# Fitting a nanobody to a bacterial TonB C-terminal domain-containing protein

How can a binder cover exposed hydrophobic side chains without stranding the polar groups beside them? That is the problem at this site on a bacterial TonB C-terminal domain-containing protein, where leucines and aromatic rings lie among acids and lysines.

Target: MKKLICLVLLLLNGCIARYKDISRLPEYSSLIGKHYVLTSDMYISGVNAPPGYGSEIDYYKISPIHPTWSGPELISRHILSTNNILTVKNIRKCTNCPFEDRIEAVVTTHPYIPAINDVPVRIRLKYLFSADFAKQTD

Starting nanobody: EVQLVESGGGLVQAGGSLRLSCVASGIDFDSLGIAWYRQPPGNERDWVATIFPGGTSYADSVKGRFTVSRDNAKNTLYLQMNSLEPEDTATYYCWDLLSQIWGQGTLVTVSS

This is the structural model for those sequences.
Amino acid sequence: MKKLICLVLLLLNGCIARYKDISRLPEYSSLIGKHYVLTSDMYISGVNAPPGYGSEIDYYKISPIHPTWSGPELISRHILSTNNILTVKNIRKCTNCPFEDRIEAVVTTHPYIPAINDVPVRIRLKYLFSADFAKQTD
Amino acid sequence: EVQLVESGGGLVQAGGSLRLSCVASGIDFDSLGIAWYRQPPGNERDWVATIFPGGTSYADSVKGRFTVSRDNAKNTLYLQMNSLEPEDTATYYCWDLLSQIWGQGTLVTVSS
């Protein structure tokens, strides 16, 4: 049912991802408060939340993947350089993603935050776990 | 394509030790985060321990007796179980934190 609803929305308006905070689950809870230093430069992109037609930044996304194709939801794109430190605030799971279970960390960055205000900063957990992109520093 | 295969289960006397293995394929092992679960006969699966890049954690019932570790050369995660009790009797599973795929399980029986 939920996957069918998402597919219908993709045909008409695009899919609106829904996330559940899973920080309290015992298998994830020890990640909270951990510090990861970036070992490579990454993109940090300001995104307008779905439906994606506004001009404000609702969250930032950190990714090693260059956003070559972007719709109107991509408001800004910058480089977050090596040696920035990410602190894990919470872990969230996409509940309606049709092709894979997506696990993200919501983080704070230190010291580099260009023009970021009080909005969430998100990174896929797989990038924090990969030595190509990050290393735990606690 | 992601596969997790547990092994090392068997019959052991109370007070004994056993080491379980979880062999991973189809994913980058260096990035792997694994939770161990166990399912006692007739009961639900219970979380046992987690290992990820940067840390480990344990259920209160196993702290001090169980240790998780990894061997990157063999793409294998281990659960070392010491001071086993009959209450540790269960099918043990590994579970990938990122892909949320289960292994097939390995049975551990602890006799009094």

Every structure and binding effect here is computed by a predictive model, not measured. Numbering is sequential along each chain and follows no antibody scheme. Each mutant is made from, and compared with, the incumbent, the best design so far.

## L98R

Binder L98, in CDR3, rests against target L125, K126 and F129. Arginine here is expected to reduce affinity sharply. The model cannot place the mutant reliably, perhaps because a positive charge suits neither the hydrophobic patch nor its lysine.

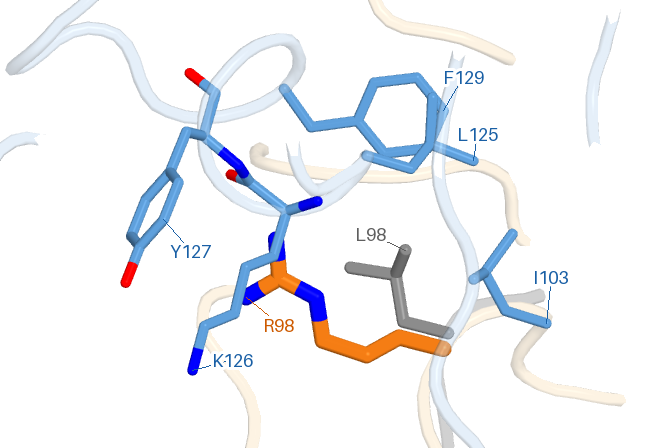
L98R is overlaid on the incumbent's pose near target L125, K126 and F129, with the old side chain gray, the new one orange and target residues blue. Only one of the repeated predictions is pictured each time, with dashes for its possible hydrogen bonds; the description keeps to bonds found in a majority of the models.

## G33F, T50N and F52M

In the binder, G33 grazes target F129, T50 hydrogen-bonds to the backbone of target E27, and F52 covers target S30, L31 and F129. The mutant ranks far worse. Its binding geometry is uncertain, and the three effects cannot be separated here.

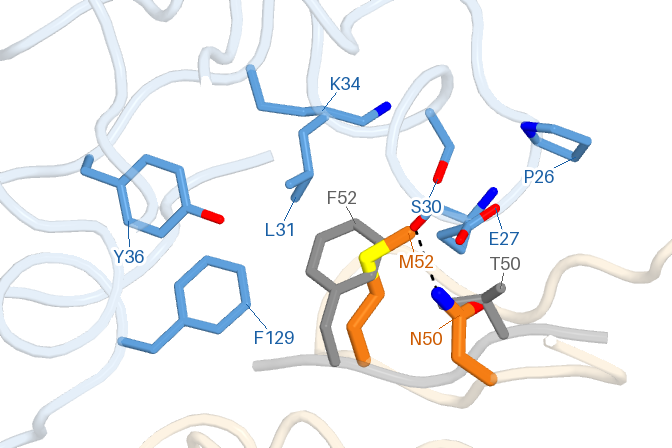
F52M and T50N are shown with target E27, S30, L31 and F129.

## G54L

Binder G54, in CDR2, only brushes target K34 and Q136. With leucine, computed binding goes down steeply. No dependable complex emerges; the loop may lack room for a side chain or need glycine's backbone freedom.

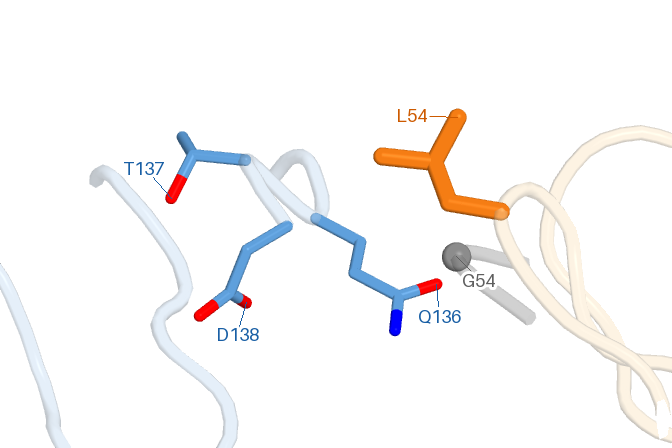
G54L appears beside target Q136, T137 and D138.

## G54S

The same lightly contacting glycine becomes serine, which is small and polar. This also ranks far worse, without a reliable placement, so bulk alone seems an unlikely explanation.

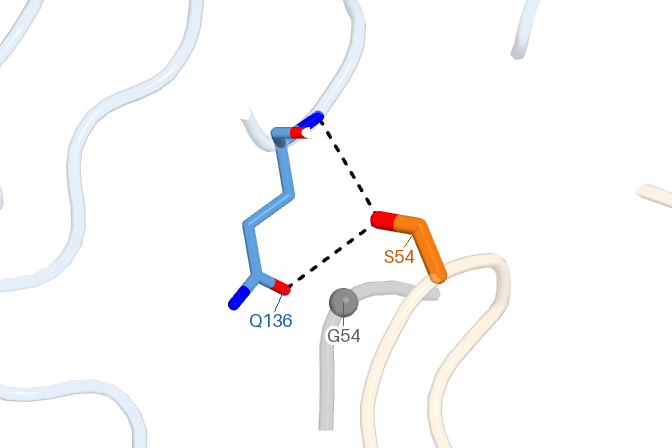
G54S is drawn with target Q136.

## S31L, G54H and Q100Y

Alongside G54, this mutant changes binder S31, which lies against target F129 and S130, and binder Q100, which hydrogen-bonds to target Y28 and K93. It is expected to be a much weaker binder. Its contacts are unresolved, though losing G54 could be reason enough.

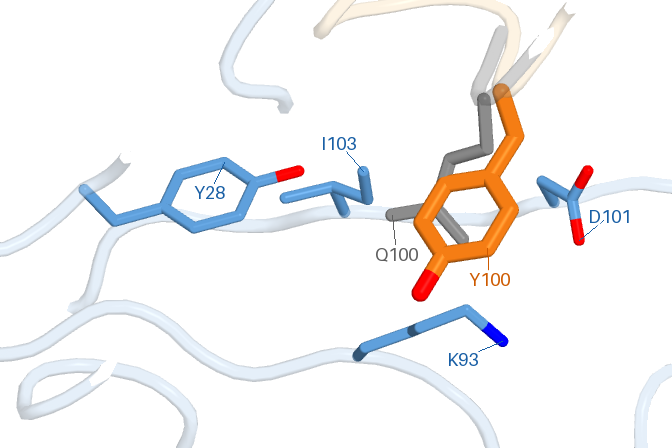
Q100Y is shown among target Y28, K93, D101 and I103.

## F52M

Methionine alone now replaces the binder ring that covers target S30, L31 and F129. The mutation is expected to hurt badly. The model finds no convincing arrangement, suggesting that a flexible chain cannot substitute for a flat aromatic face.

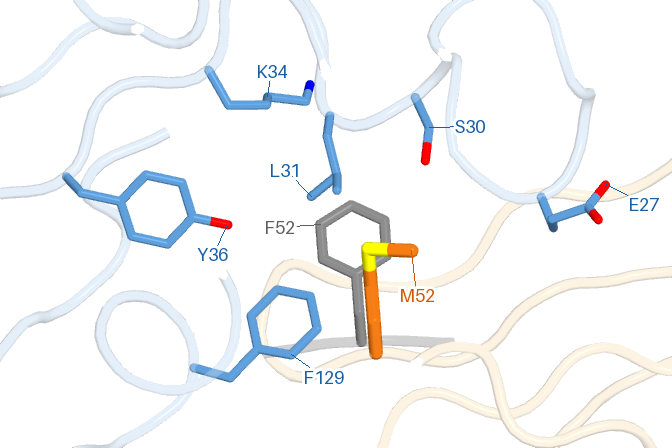
F52M appears with target S30, L31 and F129.

## L98M

Binder L98, against target L125, K126 and F129, becomes another nonpolar residue. Computed binding falls a long way. With the complex unresolved, one can only infer that a compact, branched shape matters as well as hydrophobicity.

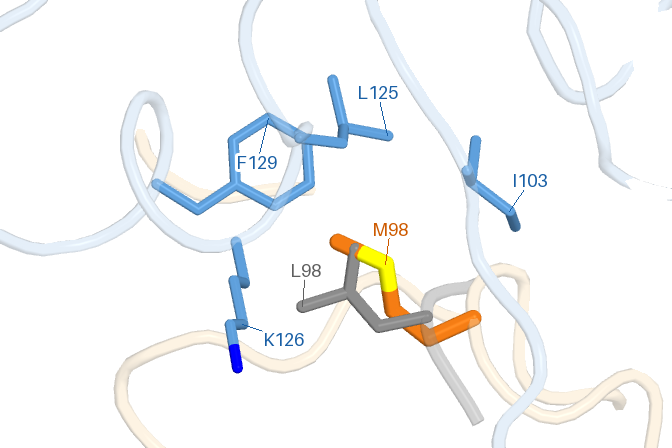
L98M is drawn near target L125, K126 and F129.

## G54D

Aspartate puts a negative charge at binder G54, at the fringe of target K34 and Q136. The mutant ranks far worse and has no trustworthy placement. Three chemically different replacements now behave alike, which points toward a backbone conformation that favors glycine.

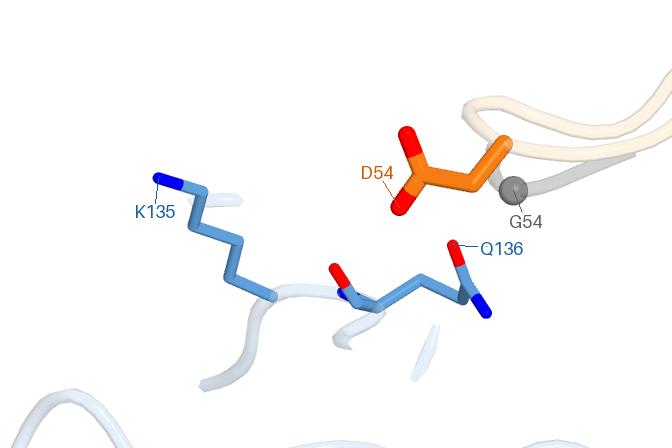
G54D is overlaid on the incumbent's pose beside target K135 and Q136.

## F52W, G54V and S99L

The binder ring over target S30, L31 and F129 grows, G54 becomes valine, and binder S99, which skims target D101, becomes leucine. Together these are expected to reduce affinity greatly. No contacts can be trusted, and since losing glycine could explain the drop, it says little about tryptophan.

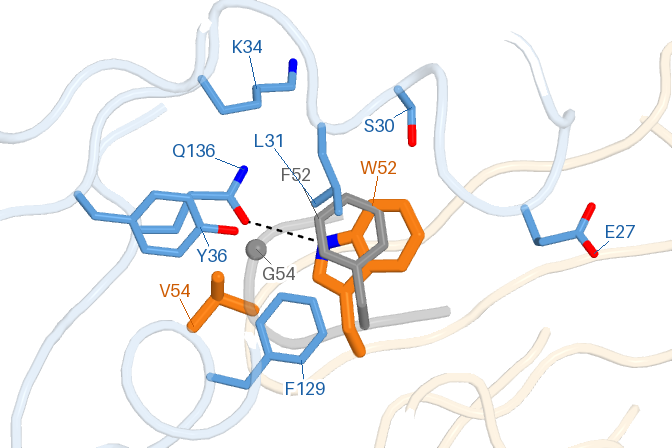
F52W and G54V are shown with target S30, L31, F129 and Q136.

## Q100W

Binder Q100 hydrogen-bonds to target Y28 and K93 and leans on D101. Tryptophan gives what is expected to be a far weaker binder. Its position on the target is unclear, but a bulky indole presumably cannot replace an amide that both donates and accepts hydrogen bonds.

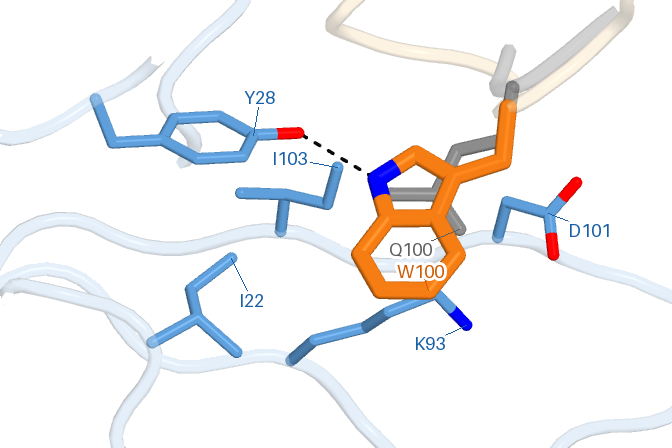
Q100W appears among target Y28, K93, D101 and I103.

## S31D, A35S and W95D

Binder S31 contacts target F129 and S130, binder A35 just reaches target E27, and binder W95 lies against target E27 and Y28. Computed binding goes down heavily, with no settled geometry. Repulsion between the new D95 and target E27 is plausible but is not tested alone.

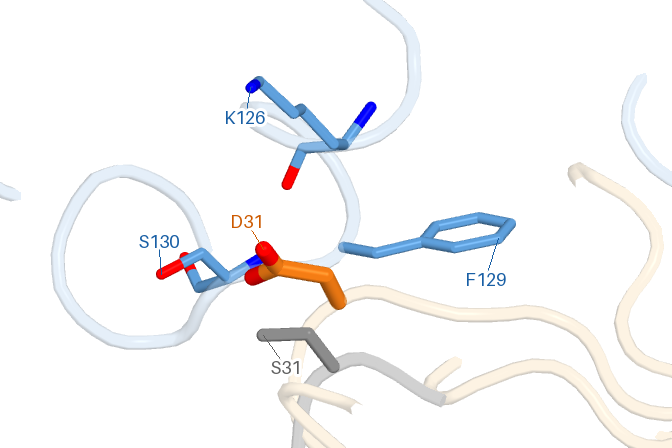
S31D is overlaid on the incumbent's pose near target K126, F129 and S130.

## S31R, L97R and S99H

Binder L97 rests on target Y28 and hydrogen-bonds to it through its own backbone, while binder S31 and S99 sit by target F129 and D101, respectively. This combination is expected to hurt severely, so the starting design remains the incumbent. There are no reliable contacts to explain the loss.

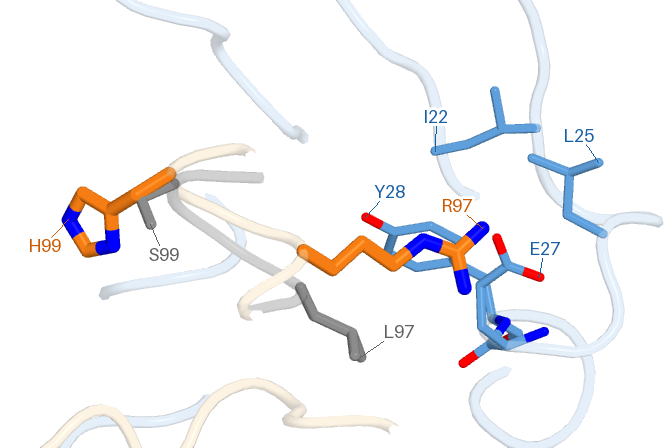
L97R and S99H are overlaid on the incumbent's pose near target I22, L25, E27 and Y28.

## S31G, F52Y and L98V

All three binder residues touch target F129; F52 also meets target S30 and L31, and L98 meets target L125 and K126. The mutant ranks better and becomes the incumbent, carrying all three mutations forward.

Y52 keeps the ring's contacts and adds hydrogen bonds to the side chain and backbone of target S30. V98 reaches the same partners as leucine, while G31 hardly meets target F129. The new hydrogen bonds may help, but no mutation can be credited alone.

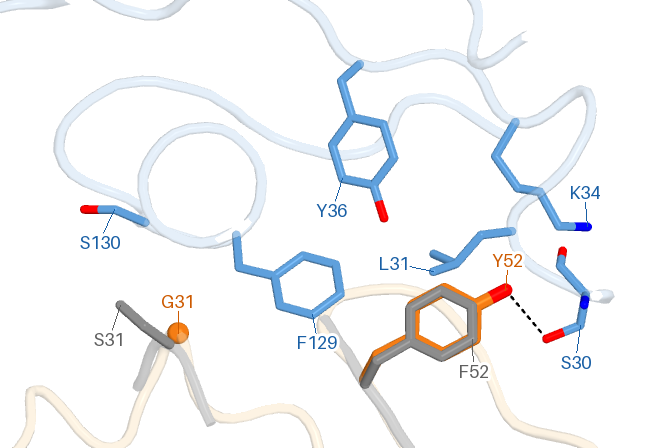
F52Y and S31G are drawn with target S30, L31, F129 and S130.

## Y52W

Binder Y52 hydrogen-bonds to target S30 and covers S30, L31 and F129. Tryptophan is expected to enhance affinity, and it is kept.

W52 covers the same residues but hydrogen-bonds to target Q136 instead. Elsewhere, binder T50 loses its close fit against target E27, and binder P53 loses a backbone hydrogen bond to target Y36. The broader ring and its new partner apparently outweigh these losses. The earlier drop with F52W therefore probably came from its companion mutations, although the background differs.

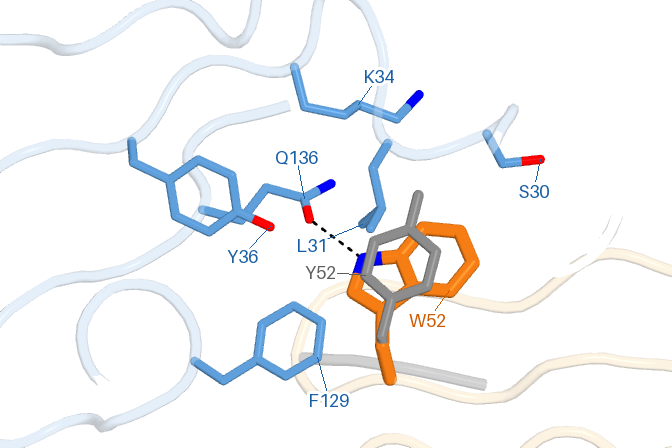
Y52W is shown with target S30, L31, Y36, F129 and Q136.

## W95F

Binder W95, in CDR3, lies against target E27 and Y28. With phenylalanine, computed binding goes up, making this mutant the incumbent.

F95 touches those residues only lightly, but binder framework residue Y37, already hydrogen-bonded to target E27, now also nestles against it. A smaller ring may let its neighbors settle more closely.

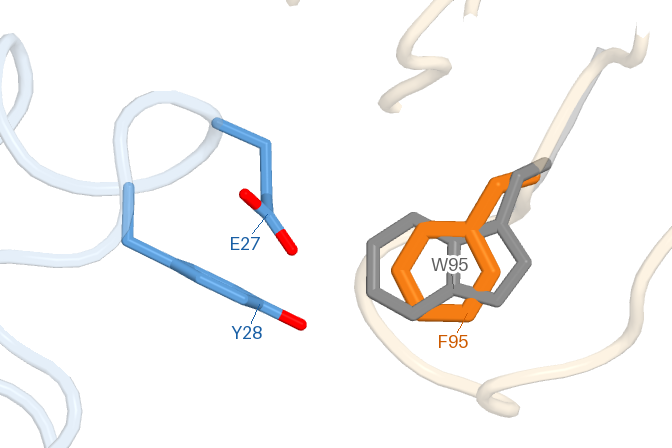
W95F appears beside target E27 and Y28.

## W52F, G55F and V98L

Binder W52 covers target S30, L31 and F129 and hydrogen-bonds to Q136. Binder G55 has no consistent partner, and V98 meets target L125, K126 and F129. The mutant ranks worse, so the incumbent stays.

F55 reaches target S30, L31, K34 and Q136, while F52 retains only L31 and F129. Binder T50 gains a hydrogen bond to the backbone of target E27, and binder L97 loses contact with target F129. The added ring may not repay the loss of tryptophan, though the three effects are entangled.

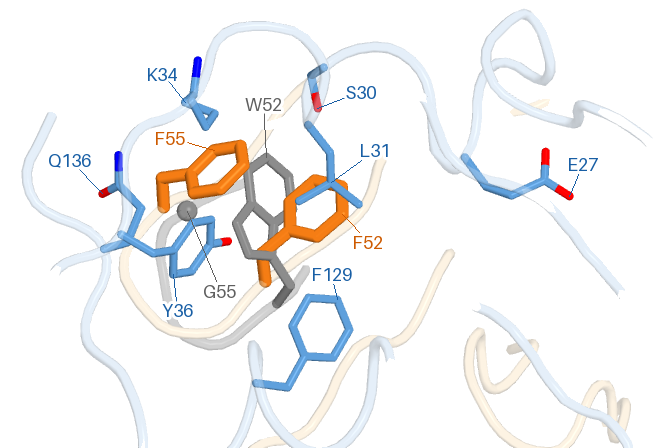
W52F and G55F are drawn with target S30, L31, K34, F129 and Q136.

## The resulting design: S31G, F52W, W95F and L98V

The best design is the incumbent reached with W95F. It ranks far better than the start, and its interface is predicted with confidence.

Final nanobody: EVQLVESGGGLVQAGGSLRLSCVASGIDFDGLGIAWYRQPPGNERDWVATIWPGGTSYADSVKGRFTVSRDNAKNTLYLQMNSLEPEDTATYYCFDLVSQIWGQGTLVTVSS

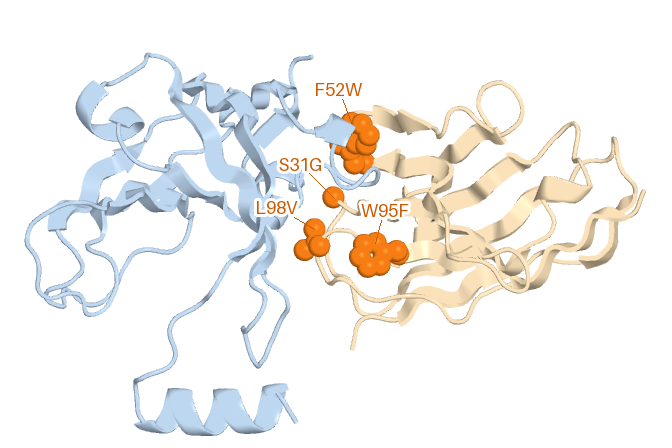
The whole complex shows the target in pale blue and the binder in pale orange, with side chains that differ from the start as orange spheres.

## What this target wants

The predictions favor hydrophobic cover around target F129, supplied by binder W52, P53, L97 and V98. Position 52 does best with an aromatic ring, preferably tryptophan. Position 98 suits a compact, branched side chain such as valine or leucine, and phenylalanine is preferred over tryptophan at 95.

Around this core, the favored design gives polar groups hydrogen-bond partners. Binder Y37 pairs with target E27, binder S57 with target S30, the binder L97 backbone with target Y28, and binder Q100 with target Y28 and K93. Binder W47 covers target P26 and E27. Y37, W47, P53 and S57 are never mutated, so their roles rest on modelled contacts alone.

The predictions argue against replacing binder G54, against methionine at 52 or 98, against arginine at 98, and against tryptophan at 100. As G54 shows, a residue that scarcely meets the target is not necessarily free to change.